The starting design is a 91-residue minibinder modelled against general stress protein 14 from Limosilactobacillus. Nothing here is measured in a lab: the structures are predicted, and every effect is judged by computation.

Target sequence: MKTTILLFHPHMDQSRVNKALAEAAKKAGFEVRDMYALYPDLKIDVPKERQILENTDRIVFQFPVYWYSSPALVKQYEDDVFTGNWAYNGGKALLDHEWLLAVTPGADKDAYAKDGRVHYTMPSLLRPYQATSILIKTKFMTPFISYNASNMSDAELAQRAQAYVEYLQQPKLQLAERYGDSEK

Starting design: SFEDLSEEEKQAKREEASAFLQSLSDDDFRRVRRLLKQMRDAKEAAGGDEDDPEYQRLKGQFEALMAELVAEAGVDGLDDIKAGAISFYVN

Folding the sequences together gives this model.
């Protein structure tokens, strides 16, 4: 199984949690591509990215949760790479590829509950990516969600980084549930 | 031969092979891609040795399947499509 991690963090020099996760994954032998370092001007080398994705069995998007979604480059990547005649509508280049989101929301999990201050769970906030996955016919794997990224202790971070590596090493992951209006 | 092509020509052949594979039914595309991934895995397990018996067995299965699918599609260029696909997905 070939796994490639696309890391979308615009400020890696200031990142604590995403840096630790990426470093642990690299130490474990996973390929990590620093997308903002490759494309600081948001001008993506589309043919190169497509060849990488077509040769990757498990595509991992790792990013901090910005505005309940993603940094801008994630959307630019989807806009430029996942076009018709390649990803959908006359194309199916990513058919059955695994797509895994590894995201770091700033607040505790309780904040991302129906009765928490955000009111929406992280799975519900990630539904647009799951809808994209349905269109491009990828397998949308259960996201790896690392809560409390703003306040995680060093001990919690070490445990989370180890859990990330263990998750990535699983040969079989579970598909994310498709309907979530009863995410109880 | 494929190895004698310029890098630009090789890339064109890789893209043509990928486009052909995507033109197949979903089931046929899955069948071909499974063999290509198994070939890649066998080659890596053998340290890149293309004379490895498991790699050669899988390559024989891939070539037989491609001959069937290219004939069914009624297209020319079986050798180019095979070489482009191996270059794109295995190498």
């Amino acid at each position: 199984m070939k796994t490639t991690i696309l890391l979308f963090h615009p400020h890696m020099d200031q990142s604590r949690v995403n840096k630790a996760l990426a470093e642990a994954a690299k130490k474990a032998g996973f390929e990590v591509r620093d997308m903002y370092a490759l494309y600081p001007d948001l001008k993506i080398d589309v043919p190169k990215e497509r060849q990488i994705l077509e040769n990757t069995d498990r595509i991992v998007f790792q990013f901090p949760v910005y505005w309940y979604s993603s940094p801008a480059l994630v959307k630019q990547y989807e806009d430029d790479v996942f076009t018709g005649n390649w990803a959908y509508n006359g194309g199916k280049a990513l058919l059955d590829h695994e797509w895994l989101l590894a995201v770091t929301p700033g607040a505790d999990k309780d904040a991302y509950a129906k009765d928490g201050r955000v009111h929406y769970t992280m799975p519900s906030l990630l539904r647009p990516y799951q809808a994209t996955s349905i269109l491009i016919k990828t397998k949308f794997m259960t996201p790896f969600i690392s809560y409390n990224a703003s306040n995680m202790s060093d001990a919690e971070l070490a445990q989370r980084a180890q859990a990330y590596v263990e998750y990535l090493q699983q040969p079989k992951l579970q598909l994310a549930e498709r309907y979530g209006d009863s995410e109880k | 031969s494929f190895e004698d092509l310029s890098e630009e020509e090789k890339q064109a052949k890789r893209e043509e092979a990928s486009a052909f594979l995507q033109s197949l039914s979903d089931d046929d595309f899955r069948r071909v891609r499974r063999l290509l991934k198994q070939m890649r895995d066998a080659k890596e397990a053998a340290g890149g040795d293309e004379d490895d018996p498991e790699y050669q067995r899988l390559k024989g299965q891939f070539e037989a399947l491609m001959a069937e699918l290219v004939a069914e599609a009624g297209v020319d260029g079986l050798d180019d499509i095979k070489a482009g696909a191996i270059s794109f997905y295995v190498n």

The binder lies across a target helix and the loops beside it. From its first helix and the following loop, S18 hydrogen-bonds to the target's E54, Q22 to the backbone of K92 and A93, and the L24 backbone to K92. Along its second helix, D26, R30, R33, K37 and R40 form salt bridges with the target's K92, D96 and D57, while F29 rests on K92 and L95. On its fourth helix, F88 and Y89 meet the target helix bearing Q51, E54 and N55.

Each trial changes binder residues in the reference, the best design so far, and is compared with it.

## Trial 1: positions 26 and 40

Q: What happens with D26→L and R40→M, both in the second helix?

A: The design ranks far lower, with no reliable placement on the target. In the reference, D26 pairs with the target's K92, and R40 pairs with D57 and bonds to the N55 backbone. Hydrophobic side chains cannot supply these interactions, though either change could be responsible.

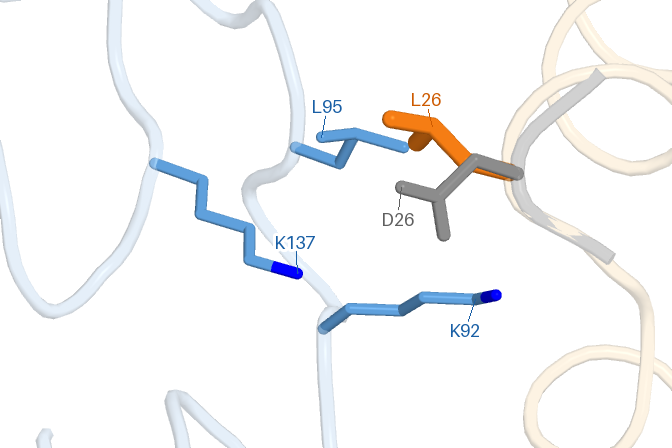
D26→L overlaid on the reference pose near target K92, L95 and K137, with the old side chain gray, the new one orange and target residues blue. In every panel, a dashed line is a polar contact in that particular model; the text goes by what most predictions agree on, which may be fewer bonds.

## Trial 2: positions 24 and 88

Q: How do L24→D in the loop and F88→S in the fourth helix fare?

A: They come out far behind in the prediction, and the docking becomes uncertain. L24 binds the target's K92 through its backbone, while F88 lies against Q51 and E54. Losing that ring may cost packing, and aspartate may unsettle the loop.

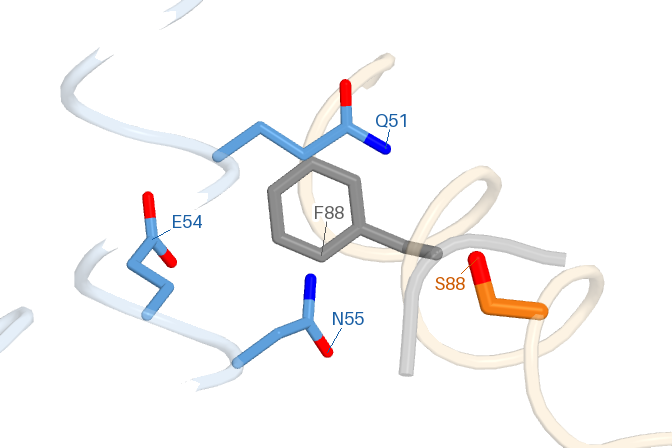
F88→S overlaid on the reference pose near target Q51, E54 and N55.

## Trial 3: position 18

Q: What does S18→A do in the first helix?

A: Predicted binding is reduced. Without the hydroxyl, the hydrogen bond to the target's E54 disappears and alanine only grazes it. The binder's Q22 also loses its bonds to the K92 and A93 backbone, so serine may help hold this whole stretch in place.

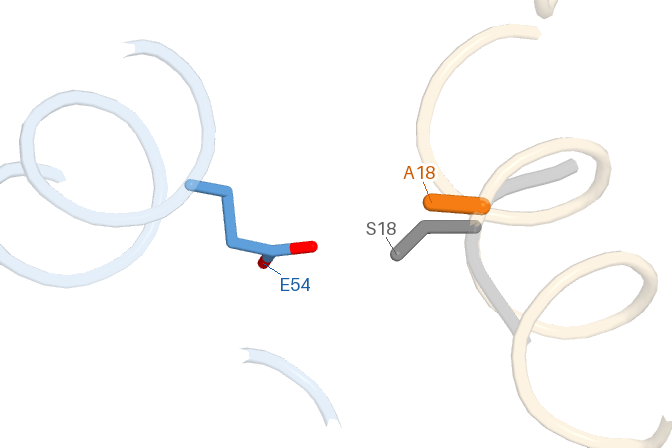
S18→A beside target E54.

## Trial 4: positions 37 and 88

Q: What follows from K37→R in the second helix together with F88→Y?

A: The modelled interface improves greatly, and both changes enter the reference. R37 keeps lysine's salt bridge and packing with the target's D57. Y88 keeps the ring's packing while adding hydrogen bonds with Q51 and E54, and the binder's Q22 settles against K92. The new bonds make tyrosine a plausible contributor, but the paired changes share the result.

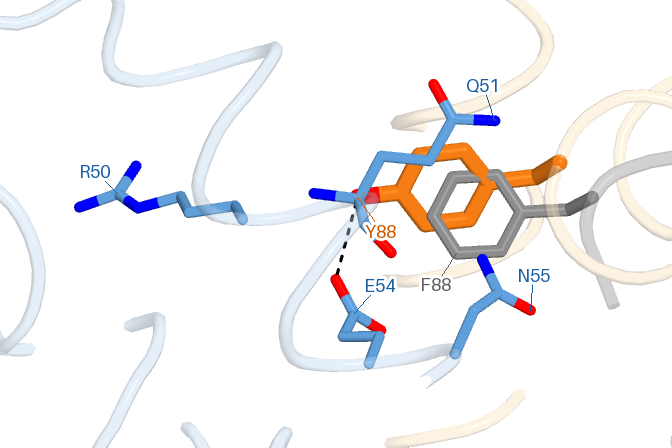
F88→Y among target R50, Q51, E54 and N55.

## Trial 5: position 89

Q: And Y89→F, next door in the fourth helix?

A: It ranks higher and is carried forward. Phenylalanine gives up tyrosine's hydrogen bond to the target's E54 but still packs against it, and the binder's R37 gains a bond to the E54 backbone. Since S18 and Y88 already bond to that glutamate, another hydroxyl may be unnecessary.

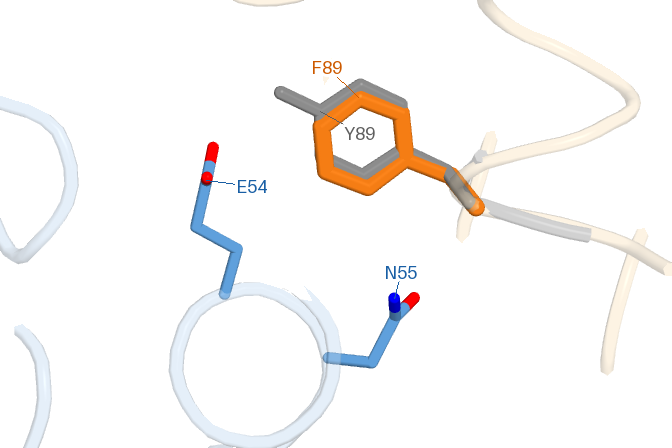
Y89→F beside target E54 and N55.

## Trial 6: positions 22 and 24

Q: Where do Q22→R in the first helix and L24→I in the loop leave the design?

A: The modelled interaction gets much weaker. I24 preserves the backbone bond to the target's K92, but R22 lies against W86 and A93 without glutamine's bonds to the loop backbone. The binder's F89 loses its packing on E54, although D26 gains a salt bridge with K137. Position 22 is the likelier cause, but is not tested alone here.

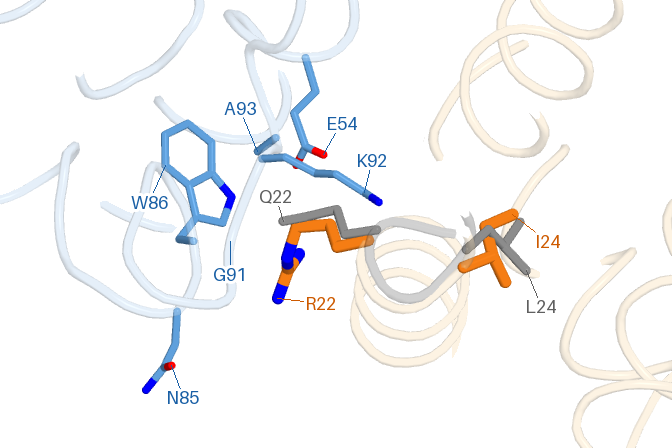
Q22→R and L24→I near target E54, W86, K92 and A93.

## Trial 7: position 88

Q: How does tryptophan compare with tyrosine in Y88→W?

A: It comes out behind in the prediction. The larger ring still packs on the target's Q51 and E54 and bonds to E54, but the side chain's bond to the Q51 backbone is gone. Tyrosine's shape seems to place its donor better.

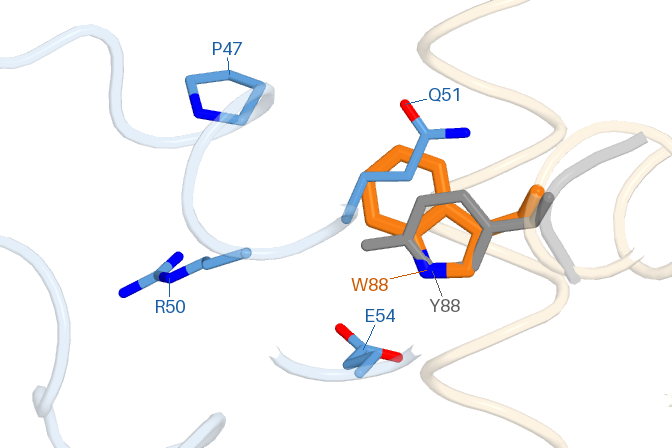
Y88→W among target P47, R50, Q51 and E54.

## Trial 8: position 22

Q: What is the effect of Q22→M?

A: The modelled interface deteriorates. Methionine fits against the target's G91, K92 and A93 but cannot reproduce the amide's hydrogen bonds. Elsewhere, the binder's R33 gains a bond to H97 and R37 loses its bond to the E54 backbone. Packing alone appears insufficient on this loop.

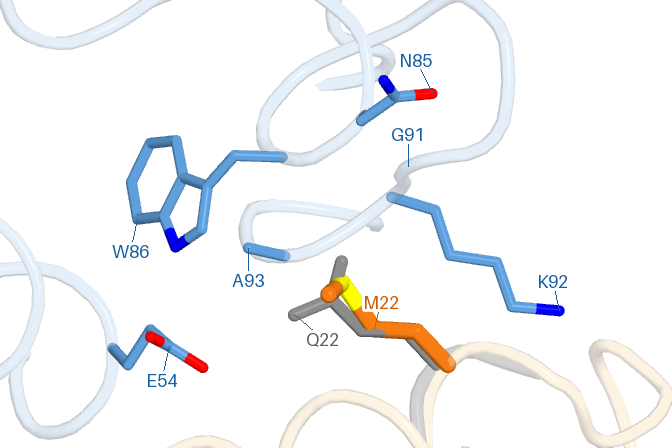
Q22→M near target W86, G91, K92 and A93.

## Trial 9: position 22

Q: What about Q22→E, which keeps the shape and adds a charge?

A: Predicted binding is sharply reduced. Glutamate cannot donate hydrogen bonds to the loop backbone, and it brings negative charge close to the target's E54, probably causing repulsion. The binder's R37 loses its bond to the E54 backbone, and Y88 its bonds with Q51. New contacts from D26 to K137 and R30 to L95 do not compensate.

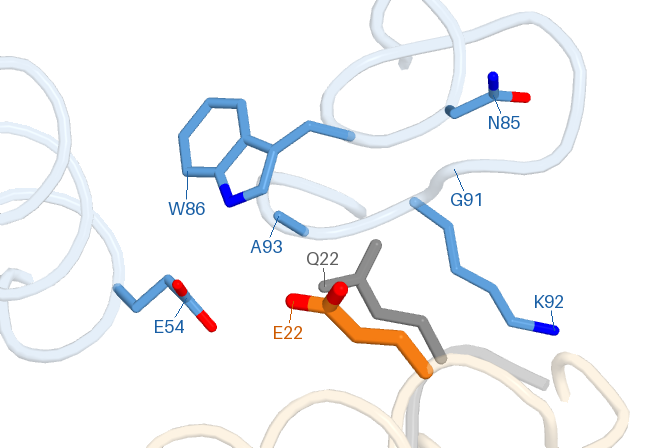
Q22→E near target E54, K92 and A93.

## Trial 10: position 37

Q: How does the neutral amide of R37→Q fare?

A: The design ranks lower. Glutamine hydrogen-bonds to the target's D57, but the salt bridge and the bond to the E54 backbone are lost. The binder's R40 also lets go of D57, bonding to the N55 side chain instead. Despite new bonds from Q22 and R33, this acidic spot seems to prefer a positive partner.

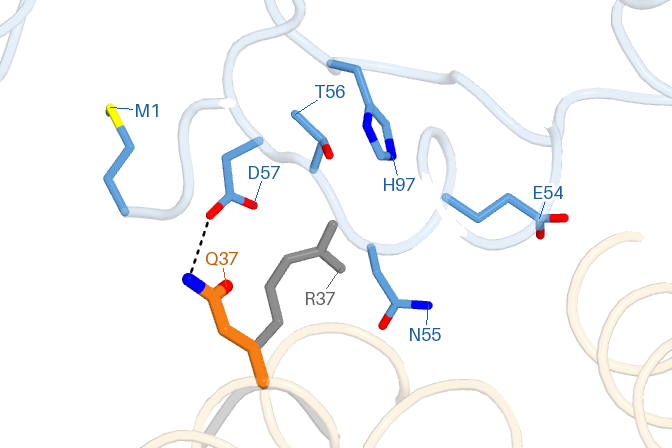
R37→Q near target E54, N55, T56 and D57.

## Trial 11: positions 25 and 41

Q: What comes of S25→E in the loop and D41→A in the second helix?

A: The pair comes out ahead in the prediction and joins the reference. Residue 25 only brushes the target's K92 before and after, and residue 41 has no lasting contact in either form. The binder's R40 trades its D57 salt bridge for a hydrogen bond to N55. These contacts do not readily explain the gain.

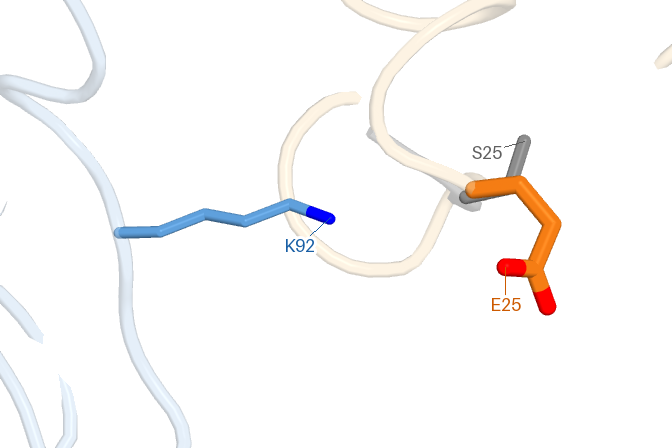
S25→E beside target K92.

## Trial 12: positions 37 and 89

Q: What happens when R37→K is combined with F89→W?

A: The modelled interface deteriorates badly. Lysine keeps the salt bridge to the target's D57 and the bond to the E54 backbone, but no longer packs on D57. Tryptophan rests on E54 as phenylalanine does, and the binder's R40 gains packing on N55. Such modest shifts leave the size of the drop unexplained.

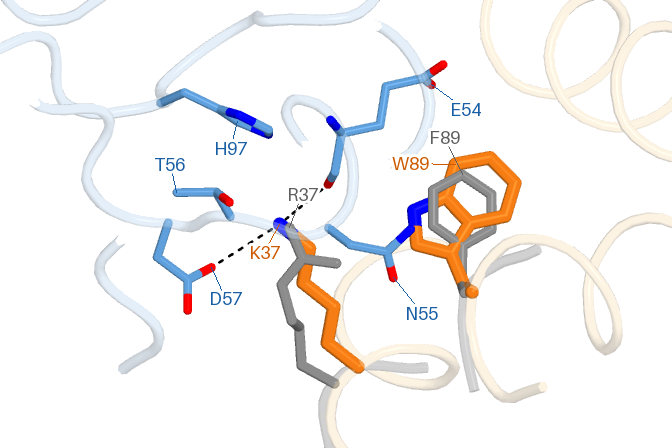
R37→K and F89→W near target E54, N55 and D57.

## Trial 13: positions 15 and 88

Q: How does E15→K in the first helix fare alongside Y88→F?

A: This variant ranks much lower. Position 15 merely loses a glancing contact with the target's P47. F88 retains its packing and its backbone bond to N55, but loses the hydrogen bonds with Q51 and E54. That fits a role for tyrosine's hydroxyl, although the charge reversal may also contribute.

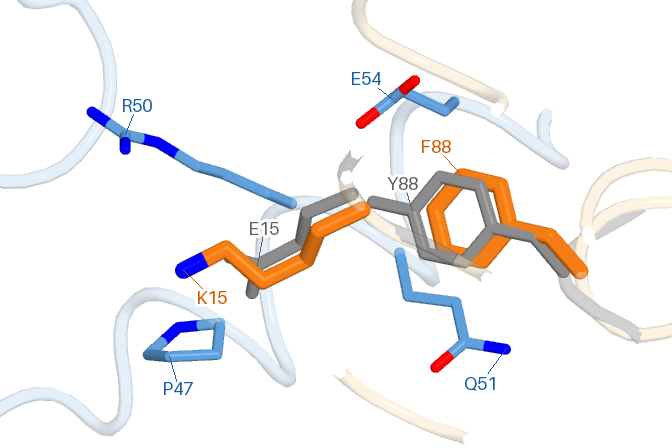
Y88→F and E15→K near target P47, R50, Q51 and E54.

## Trial 14: positions 11 and 29

Q: What do Q11→L in the first helix and F29→T in the second do?

A: They fall far behind in the prediction, leaving no dependable docked arrangement. In the reference, Q11 just skims the target's P47 and Q51, whereas F29 packs against K92 and L95. Threonine is probably too small to cover that patch, but the change at 11 cannot be dismissed.

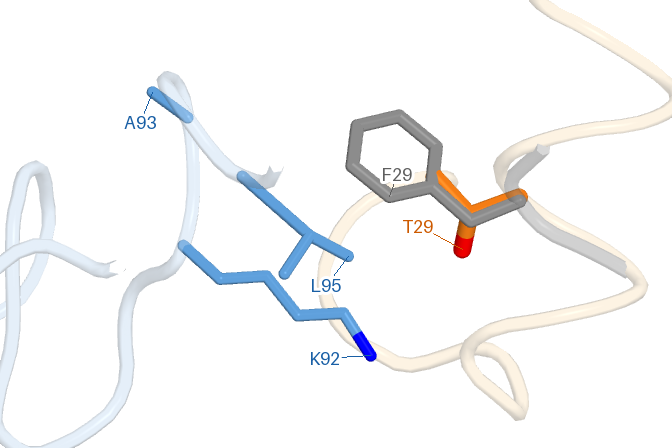
F29→T overlaid on the reference pose near target K92, A93 and L95.

## Trial 15: position 11

Q: What does Q11→E do by itself?

A: The modelled interaction becomes far weaker. Glutamate still grazes the target's P47 and loses only a faint touch on Q51, which hardly accounts for the result. A peripheral position can evidently matter, so F29→T cannot take sole blame for the previous trial.

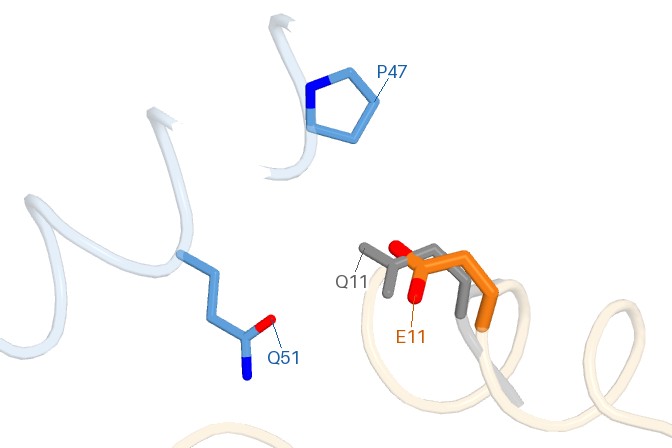
Q11→E beside target P47 and Q51.

## Trial 16: position 25

Q: What follows from reversing a loop charge with E25→K?

A: Predicted binding is essentially unchanged, and the reference keeps E25. Either side chain makes only passing contact with the target's K92. Attraction to that lysine is therefore unlikely to explain the gain in trial 11, which may owe more to D41→A.

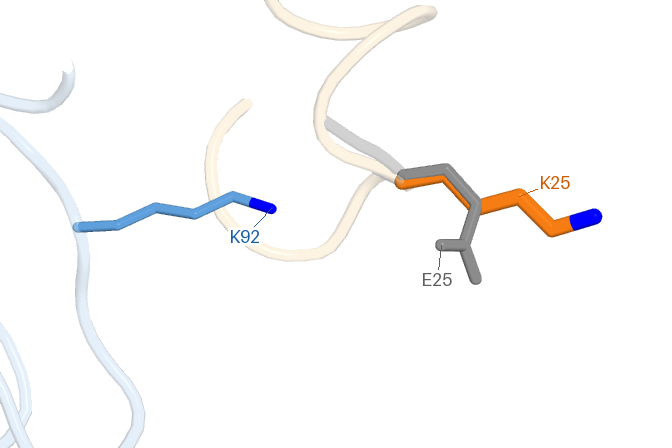
E25→K beside target K92.

## Trial 17: positions 40 and 87

Q: How do R40→L and, in the fourth helix, S87→P turn out?

A: The design ranks far lower and finds no convincing position on the target. Leucine cannot make arginine's hydrogen bonds to the target's N55. S87 scarcely meets Q51, but proline could distort the helix just before the binder's Y88. Either change might be enough.

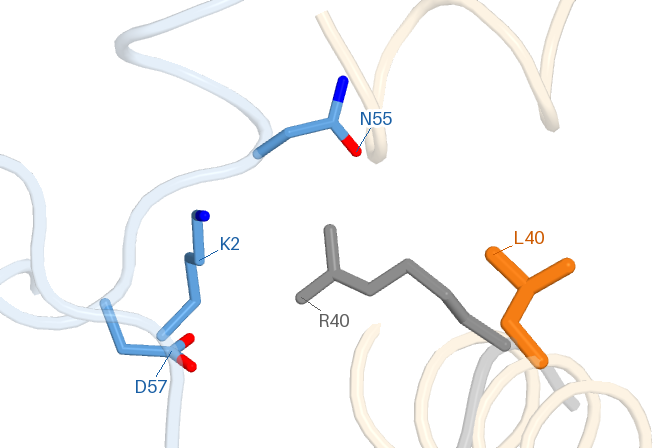
R40→L overlaid on the reference pose near target K2, N55 and D57.

## Trial 18: positions 22 and 26

Q: What is the result of Q22→I with D26→W?

A: Predicted binding is greatly reduced. I22 packs on the target's G91 and A93 and bonds to K92 through its own backbone, but the amide's bonds are missing. W26 spreads over K92, L95 and K137 at the cost of the K92 salt bridge. Hydrophobic contact seems a poor exchange for these polar pairings.

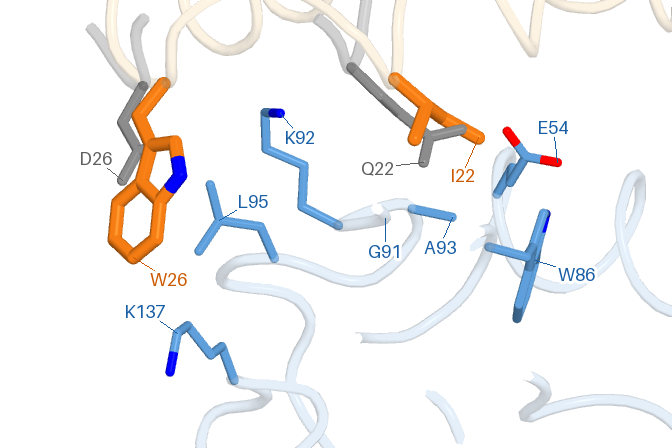
Q22→I and D26→W near target G91, K92, A93, L95 and K137.

## The final design

The best design is the reference from trial 11, carrying S25→E, K37→R, D41→A, F88→Y and Y89→F. It ranks far above the start, and its interface is predicted with confidence.

Final design: SFEDLSEEEKQAKREEASAFLQSLEDDDFRRVRRLLRQMRAAKEAAGGDEDDPEYQRLKGQFEALMAELVAEAGVDGLDDIKAGAISYFVN

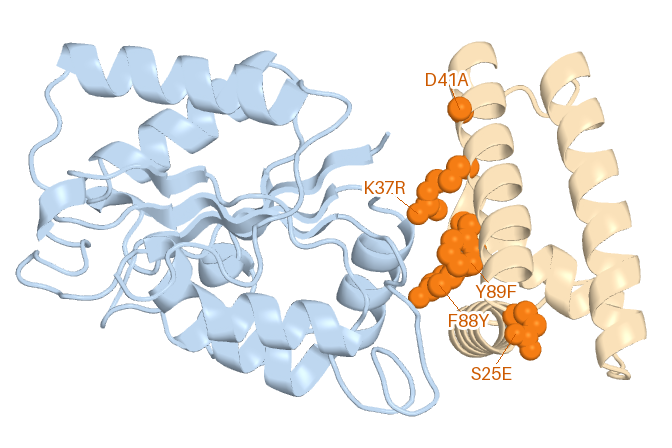
The whole final complex, with the target pale blue, the binder pale orange and side chains that differ from the start as orange spheres.

## What this target wants

Against the target's Q51, E54 and N55, the predictions favor a hydroxyl at binder position 18, tyrosine at 88 and phenylalanine at 89. On the K92 and A93 loop they favor glutamine at 22, whose neutral amide bonds to exposed backbone. Near D57 they favor a positive side chain at 37, with arginine in the best design.

The predictions also support keeping D26 against the target's K92, F29 on K92 and L95, and R40 at N55, though these are only changed in pairs. The binder's R30 and R33 pair with D96 and are never varied. Position 25 accepts either charge.

What the predictions disfavor is glutamate at binder positions 11 or 22, tryptophan at 88, and replacing well-placed polar side chains with purely hydrophobic ones. The exception is position 89, where the ring does better without its hydroxyl.